Shaping a minibinder for a Chryseobacterium DUF6438 protein

The target is a DUF6438 domain-containing protein from an unclassified Chryseobacterium, possibly just one domain of it, and the binder is a 77-residue miniprotein. Nothing here comes from a binding experiment: structures and outcomes alike are computed.

Target sequence: MQNSVTYSKIEYEAGACFGFCPIFKITILPDRSAVIEAEHFTFSEGRSKDDLSNEREGTFTATLSPEDYQQLLTLLEAANPHTLQSRYGNRQITDLPTATLRLFYKDGTQKEIEDYGKHGTEELAAIYRHIENLRKTRQWTKTDG

Starting binder: QRYRVYIKARVNHRGDEYYLVDARDRNGRAVALYYVRASDPSRVYSLHDINPSYQFDLSREAERRIKRLAREAVRRL

Predicted starting complex, target first:
């Protein structure tokens, strides 16, 4: 029996902070293709003028390994997205970045979760860590835009 | 038109809201990032103010000019 692909698209957006937070959006498709729209600090430690290099911003593409894509799906299943709130985080705590996770389902519905501080649930935090670690792969190729 | 500035985001720091302002030269190259306080745009901070080892390759005159552009951009919101 062949299961239908649950997601037509998974989007993750790492927002700015007062400081050196990576700023990027990554889109992942069921064929394991991925696109990073990179801004400042996406591919750097945020500690030098090289972190503002224009060679390190723009559109980059890669294909995820089957293992990385399957792990993402496993983490999403564990998080049970239909039970999650649309917003998390304590705005009285300052200087935290915001993560936005957008799940597009094959049936045309979608779920968006905005998470100030990136720890709305333990399961969500695991998803963010997995997605953000994908930036460190050497398979990313800059496109002409 | 030596420099252009772009408001990229609104962020919180110590209970105040700031606009992240991306400064570019005439070739579109990023030269600086500034944070302008939303409630008082005369308050402008740079990444150097956050981490003193992070230095921009800008003359004092260029930095003054870019900071003025950043303040004006926020004031027009």

The site is largely made of loops. The target presents an aromatic patch of Phe18, Phe20 and Phe41, a stretch from Arg47 to Asn54 that includes Leu52, and the polar residues Glu39, His40, Glu57 and Asp95. The binder meets these with its strands and loops. Each mutant is compared with the parent, meaning the best design so far.

L47D/Y54F underperforms badly in silico, with no reliable binding pose. In the parent, Leu47 lies against the target's Gly19, Phe20 and Phe41, while Tyr54 touches Phe20 and the stretch leading to Leu52, hydrogen bonding to the Ser48 backbone. A charge among aromatic rings and a missing hydroxyl could both be costly.

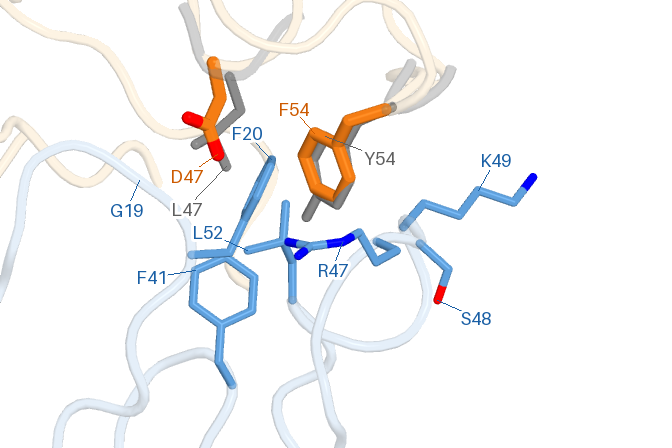
Y54F and L47D near target Phe20, Phe41 and Ser48, with old side chains gray, new ones orange and target residues blue. The close-ups each come from a single predicted structure, whose polar contacts are dashed; the discussion ignores those that don't recur across predictions.

D22P/L33F leaves predicted affinity about level, so the parent stays. Binder position 22 gives up its hydrogen bond to the target's His40. Phe33 keeps the leucine's contacts with His40 and Phe41, trading Leu52 for Ile23, and backbone hydrogen bonds to the target's Asp95 and Asn54 appear elsewhere. Gains and losses may cancel.

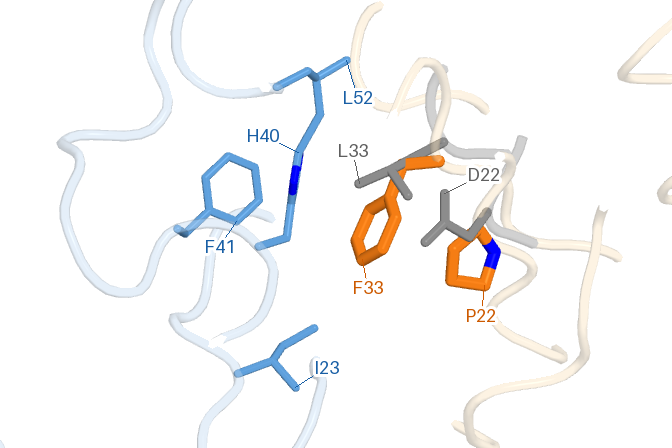
L33F and D22P with target Ile23, His40, Phe41 and Leu52.

With L33Y/S53W, predicted affinity decreases sharply and the model cannot place the binder with confidence. Binder Ser53 only grazed the target's Arg47. Since phenylalanine was accommodated at 33, either tyrosine's hydroxyl suits that largely nonpolar spot poorly or the bulky tryptophan disturbs the loop.

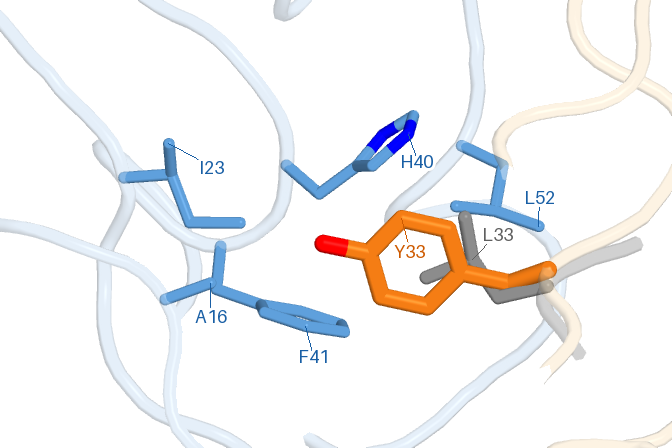
L33Y among target Ile23, His40, Phe41 and Leu52.

R14S/Y54N underperforms in silico. Binder position 14 skims the target's Thr94 and Asp95 before and after. Asn54 in the binder still touches the target's Phe20 and hydrogen bonds to the Lys49 backbone, but lacks the tyrosine's broad coverage. The binder's Leu47 and Asn51 also lose aromatic contacts, so thinner packing is the likely cause.

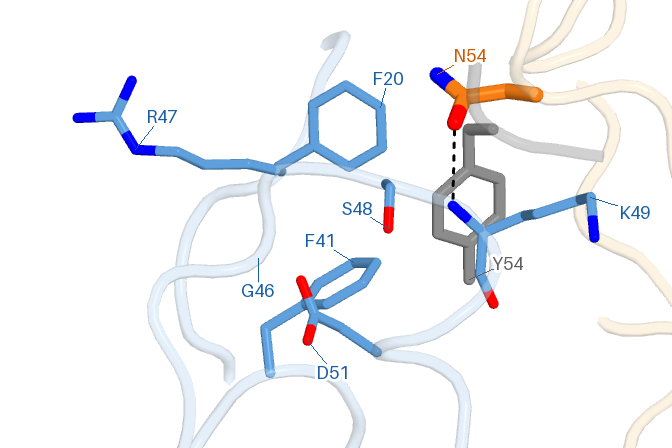
Y54N beside target Phe20, Arg47, Ser48 and Lys49.

K8Y/R24Y brings a large decrease in predicted affinity, and no dependable pose. The parent's Lys8 forms a salt bridge with the target's Glu39, and its Arg24 pairs with Glu57 while hydrogen bonding to Asn54. Neutral tyrosines cannot replace those charge pairs, though we cannot say which loss matters more.

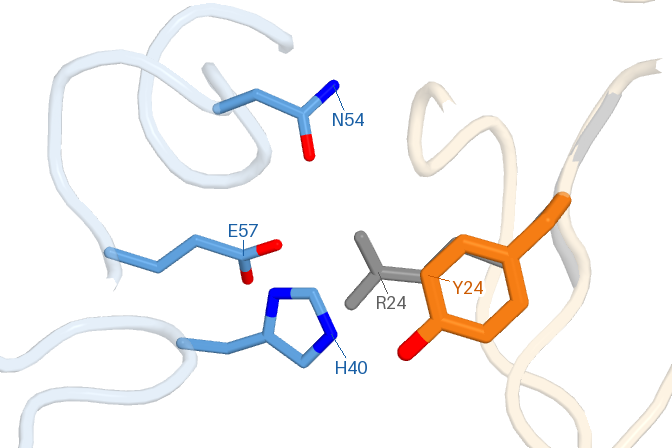
R24Y, laid onto the parent's pose, near target His40, Asn54 and Glu57.

R14G/V44I outperforms the parent in silico, and both swaps are carried forward. Gly14 brushes the target's Thr94 and Asp95 much as arginine did, and position 44 has no lasting target contact either way. Packing on the target's Phe41 and Gly46 actually thins, so contacts do not explain the gain. Glycine may ease a turn, or isoleucine may steady its strand.

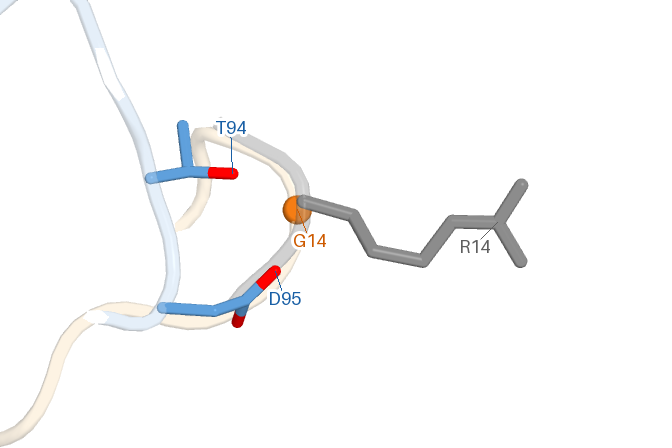
R14G next to target Thr94 and Asp95.

For D22Y/G28S, predicted affinity decreases steeply and the pose becomes uncertain. The parent's Asp22 hydrogen bonds to the target's His40, despite the like charge of Glu57 nearby, and the Gly28 backbone bonds to the target's Asn54. Proline's showing at 22 suggests the His40 bond is dispensable, so tyrosine's bulk or the loss of a flexible glycine is more suspect.

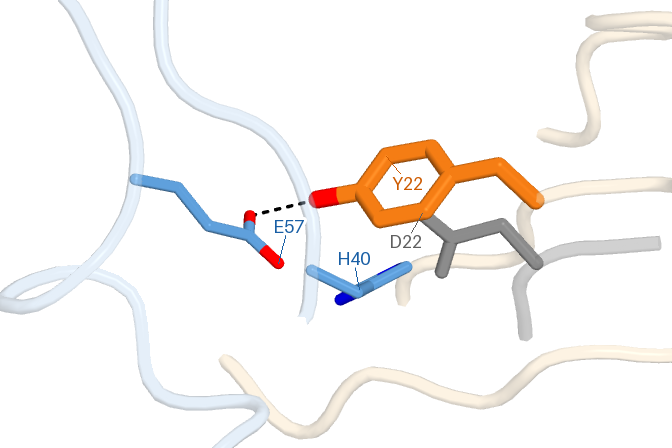
D22Y with target His40 and Glu57.

D22N/L47Y also underperforms by a wide margin in silico, without a credible pose. Asparagine would remove the charge near the target's Glu57, which looks harmless. Tyrosine, however, puts a larger, polar-tipped ring where the binder's Leu47 fits against Gly19 and Phe20. That seems the likelier problem, although the swaps are not separated.

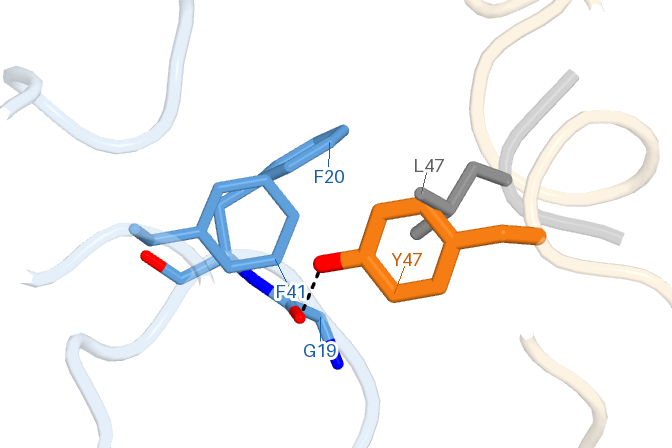
L47Y facing target Gly19, Phe20 and Phe41.

Y35K/L47D greatly decreases predicted affinity, again leaving no trustworthy pose. The binder's Tyr35 packs against the target's Phe18 and hydrogen bonds to the backbone of Cys17 and Gly19. This mutant replaces both that ring and Leu47 with charges, which probably sit poorly against an aromatic surface.

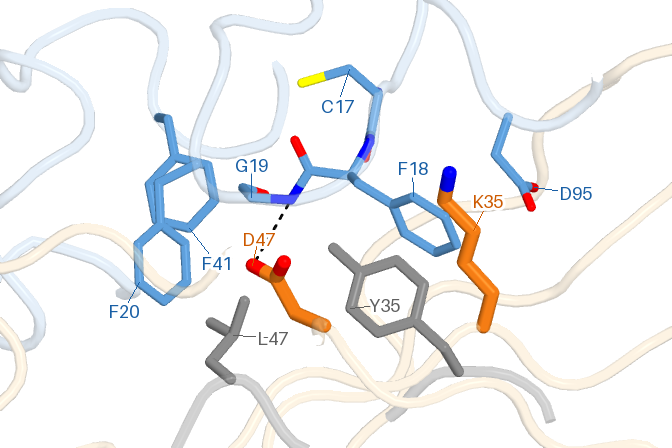
Y35K and L47D around target Cys17, Phe18, Gly19, Phe20 and Phe41.

L47Y/I50V falls far short of the parent in silico. This time there is a pose to inspect: Tyr47 hydrogen bonds to the target's Gly19 backbone and touches Phe41, but leaves Phe20. Val50 still reaches the target's Phe18, while the binder's Tyr18 loses it. New hydrogen bonds apparently do not make up for disturbed nonpolar packing.

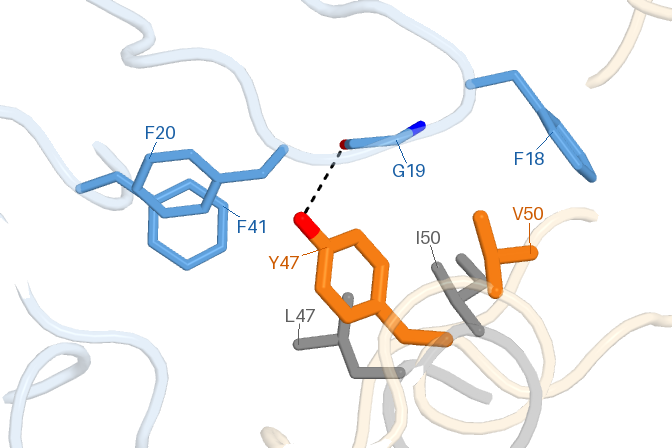
L47Y and I50V with target Phe18, Gly19, Phe20 and Phe41.

Predicted affinity decreases with G28V/A30W. Trp30 extends the alanine's contact with the target's Leu52 to His40 and Asp51, and takes over the backbone bond to Asn54 that position 28 loses. Meanwhile, the binder's Leu33 slips off Leu52 and Tyr35 loses its bond to Cys17. The added bulk may displace better contacts than it makes.

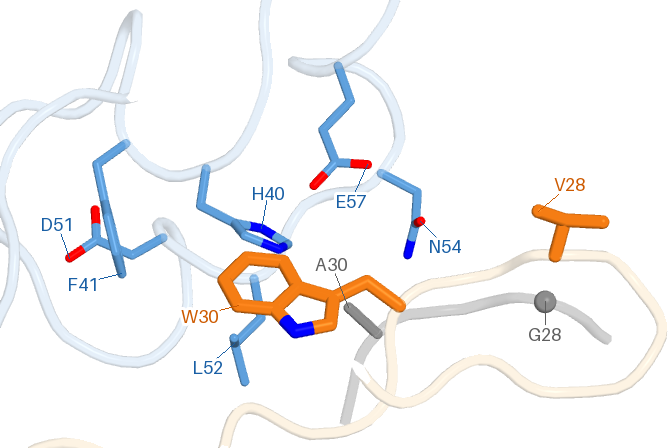
A30W and G28V near target His40, Asp51, Leu52 and Asn54.

R29K/R64D increases predicted affinity and becomes the parent. Arg29 only grazed the target's Asn54, Lys29 makes no persistent contact, and position 64 sits on the binder's helix, off the interface. The binder's Asn12 gains a backbone-to-backbone hydrogen bond with the target's Asp95, while Leu47 loses Gly19. Any benefit is probably indirect, perhaps through charge balance.

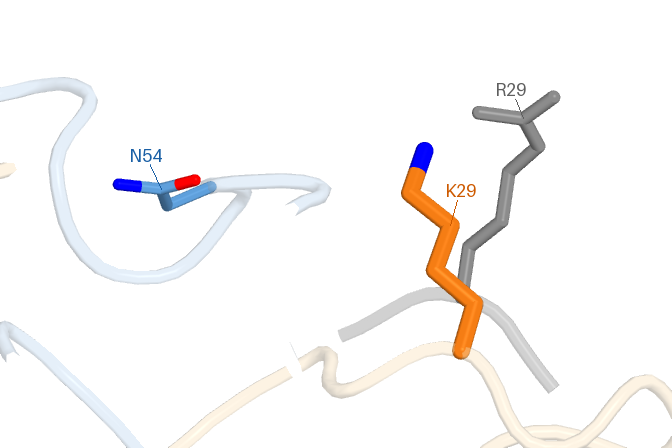
R29K near target Asn54.

R43G/F56L outperforms that parent in silico, and both swaps are kept. Binder position 43 has no regular contact with the target, and Leu56 gives up the phenylalanine's packing on Leu52. The binder's Asp57 now lies against the target's Lys49, a plausible match of opposite charges. The loop may settle better, but neither swap can be credited alone.

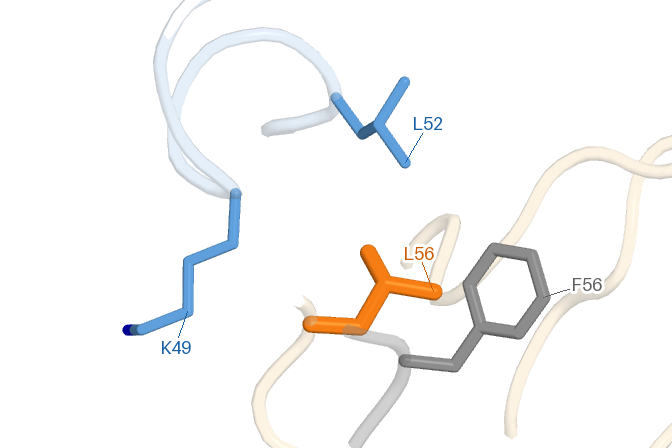
F56L with target Lys49 and Leu52.

With L47F/Y54L, predicted affinity decreases. Phe47 retains the target's Phe20 and Phe41 and adds Gly19. Leu54, though, touches only the target's Leu52, abandoning the tyrosine's surface across Phe20, Arg47, Ser48 and Lys49, and the binder's Asp57 leaves Lys49 too. As with asparagine, a smaller residue seems unable to cover this stretch.

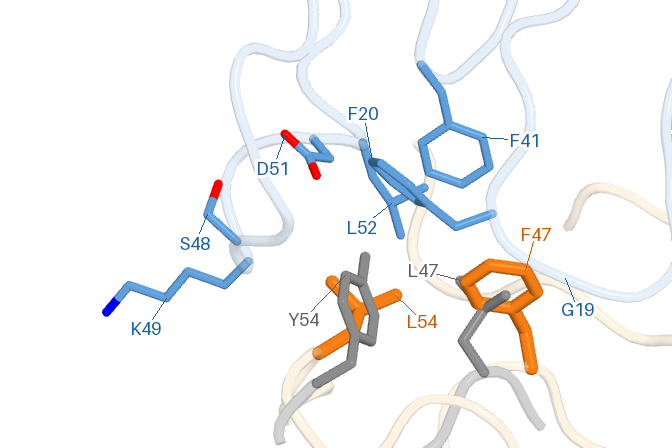
Y54L and L47F among target Phe20, Phe41, Lys49 and Leu52.

Y45R/L47F underperforms heavily in silico. Phe47 makes the same contacts as in the previous mutant, and Arg45 still touches the target's Phe18. Elsewhere, the binder's Ile50 loses Gly19 and Asn12 loses a hydrogen bond to the Arg91 backbone. The deeper drop hints that arginine is a poor stand-in for the tyrosine ring beside Phe18.

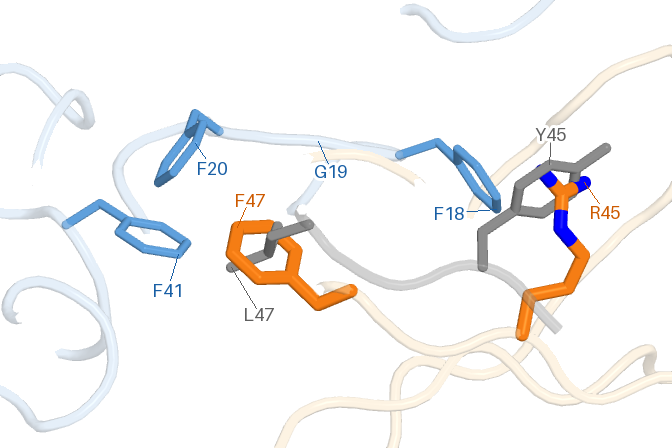
L47F and Y45R against target Phe18, Gly19, Phe20 and Phe41.

A large decrease in predicted affinity follows L20E/I50V, and no convincing pose emerges. The binder's Leu20 lies just within reach of the target's Ala16 and Ile23, so glutamate may bury a charge there. Valine also shortens the side chain that packs on the target's Phe18 and Gly19.

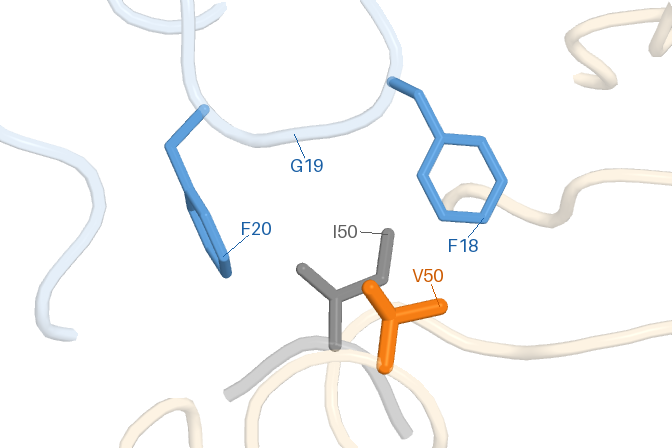
I50V, laid onto the parent's pose, beside target Phe18, Gly19 and Phe20.

H13R/G28L markedly underperforms in silico. The parent's His13 packs on the target's Phe18 and hydrogen bonds to Asp95. Arginine touches both but makes no such bond, despite its complementary charge, and neighboring Asn12 loses its bond to the target's Arg91. Leu28 hardly reaches the target's Asn54. Histidine's geometry may matter, as may glycine's flexibility.

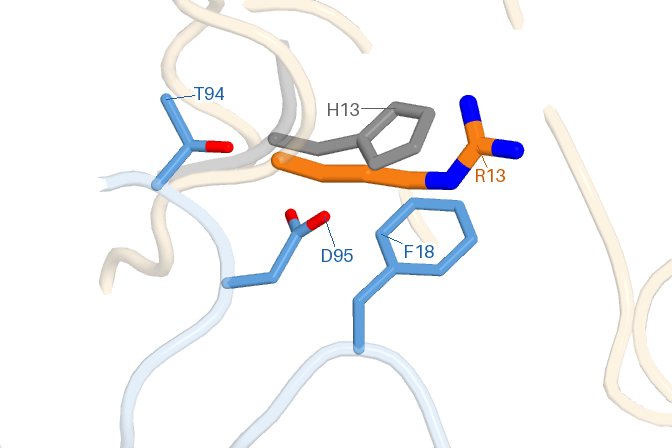
H13R with target Phe18, Thr94 and Asp95.

K29A/L47E decreases predicted affinity substantially. Binder position 29 stays marginal, but Glu47 keeps only the target's Phe20 and loses Phe41. Hydrogen bonds to the target's Arg91, His40 and Cys17 disappear as well. An acid on the aromatic patch plausibly unsettles the wider interface.

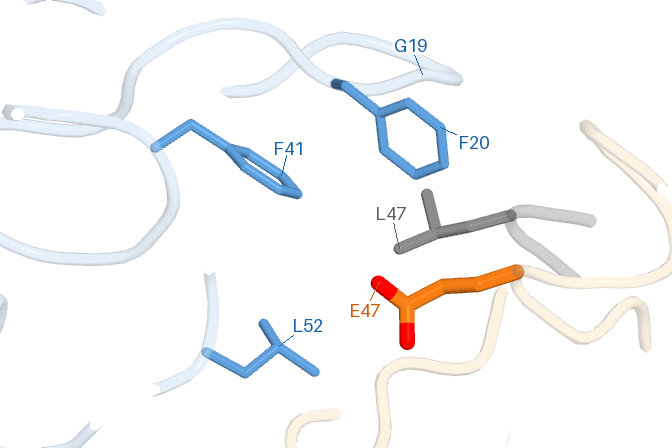
L47E near target Gly19, Phe20, Phe41 and Leu52.

R24A/L47M strongly underperforms the parent in silico. Met47 preserves packing on the target's Phe20 and Phe41 and reaches Leu52, which the binder's Leu33 releases. Ala24 forfeits the salt bridge to the target's Glu57. That loss is the most obvious explanation, although methionine cannot be cleared.

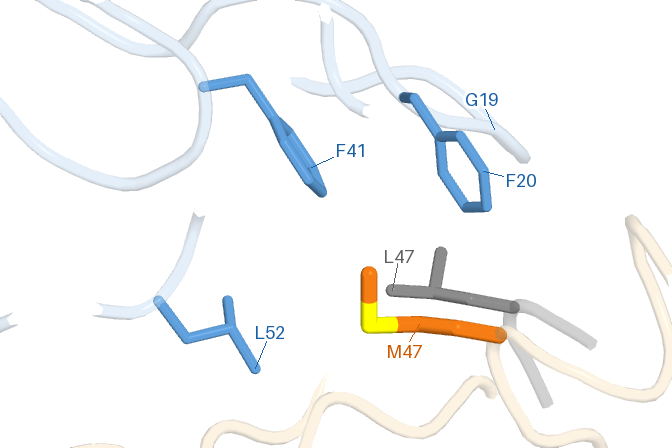
L47M among target Gly19, Phe20, Phe41 and Leu52.

The best design overall is therefore the one reached with R43G/F56L, carrying R14G/R29K/R43G/V44I/F56L/R64D. It far outperforms the starting binder in silico, and its interface is predicted with confidence.

Final binder: QRYRVYIKARVNHGGDEYYLVDARDRNGKAVALYYVRASDPSGIYSLHDINPSYQLDLSREAEDRIKRLAREAVRRL

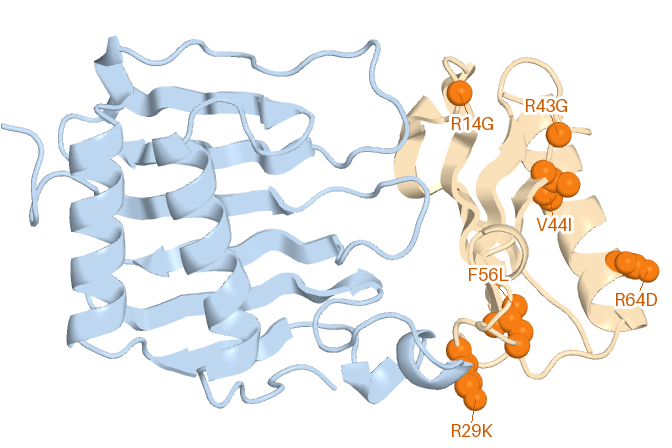
The whole final complex, with the target pale blue, the binder pale orange and side chains that differ from the start as orange spheres.

So what does this target want? Because the swaps came in pairs, each preference is an inference. The predictions favor nonpolar and aromatic cover for its phenylalanines: binder Val11, His13, Tyr35, Tyr45 and Ile50 around Phe18, and Leu47 against Phe20 and Phe41. They favor a hydrophobic residue at binder position 33, leucine or possibly phenylalanine, and a tyrosine at 54 to span the target's Phe20 and Arg47 to Lys49.

Around that core, the predictions favor binder Lys8 and Arg24 opposite the target's Glu39 and Glu57, hydrogen bonds from Asn12 and His13 to Asp95, and bonds from Tyr35 to the Cys17 and Gly19 backbone. They argue against charges on the aromatic patch, a smaller side chain at binder position 54, and replacing Leu47 or Gly28, since every mutant that did so underperformed. The predicted gains come from swaps at the rim or away from the target, with the central side chains left in place.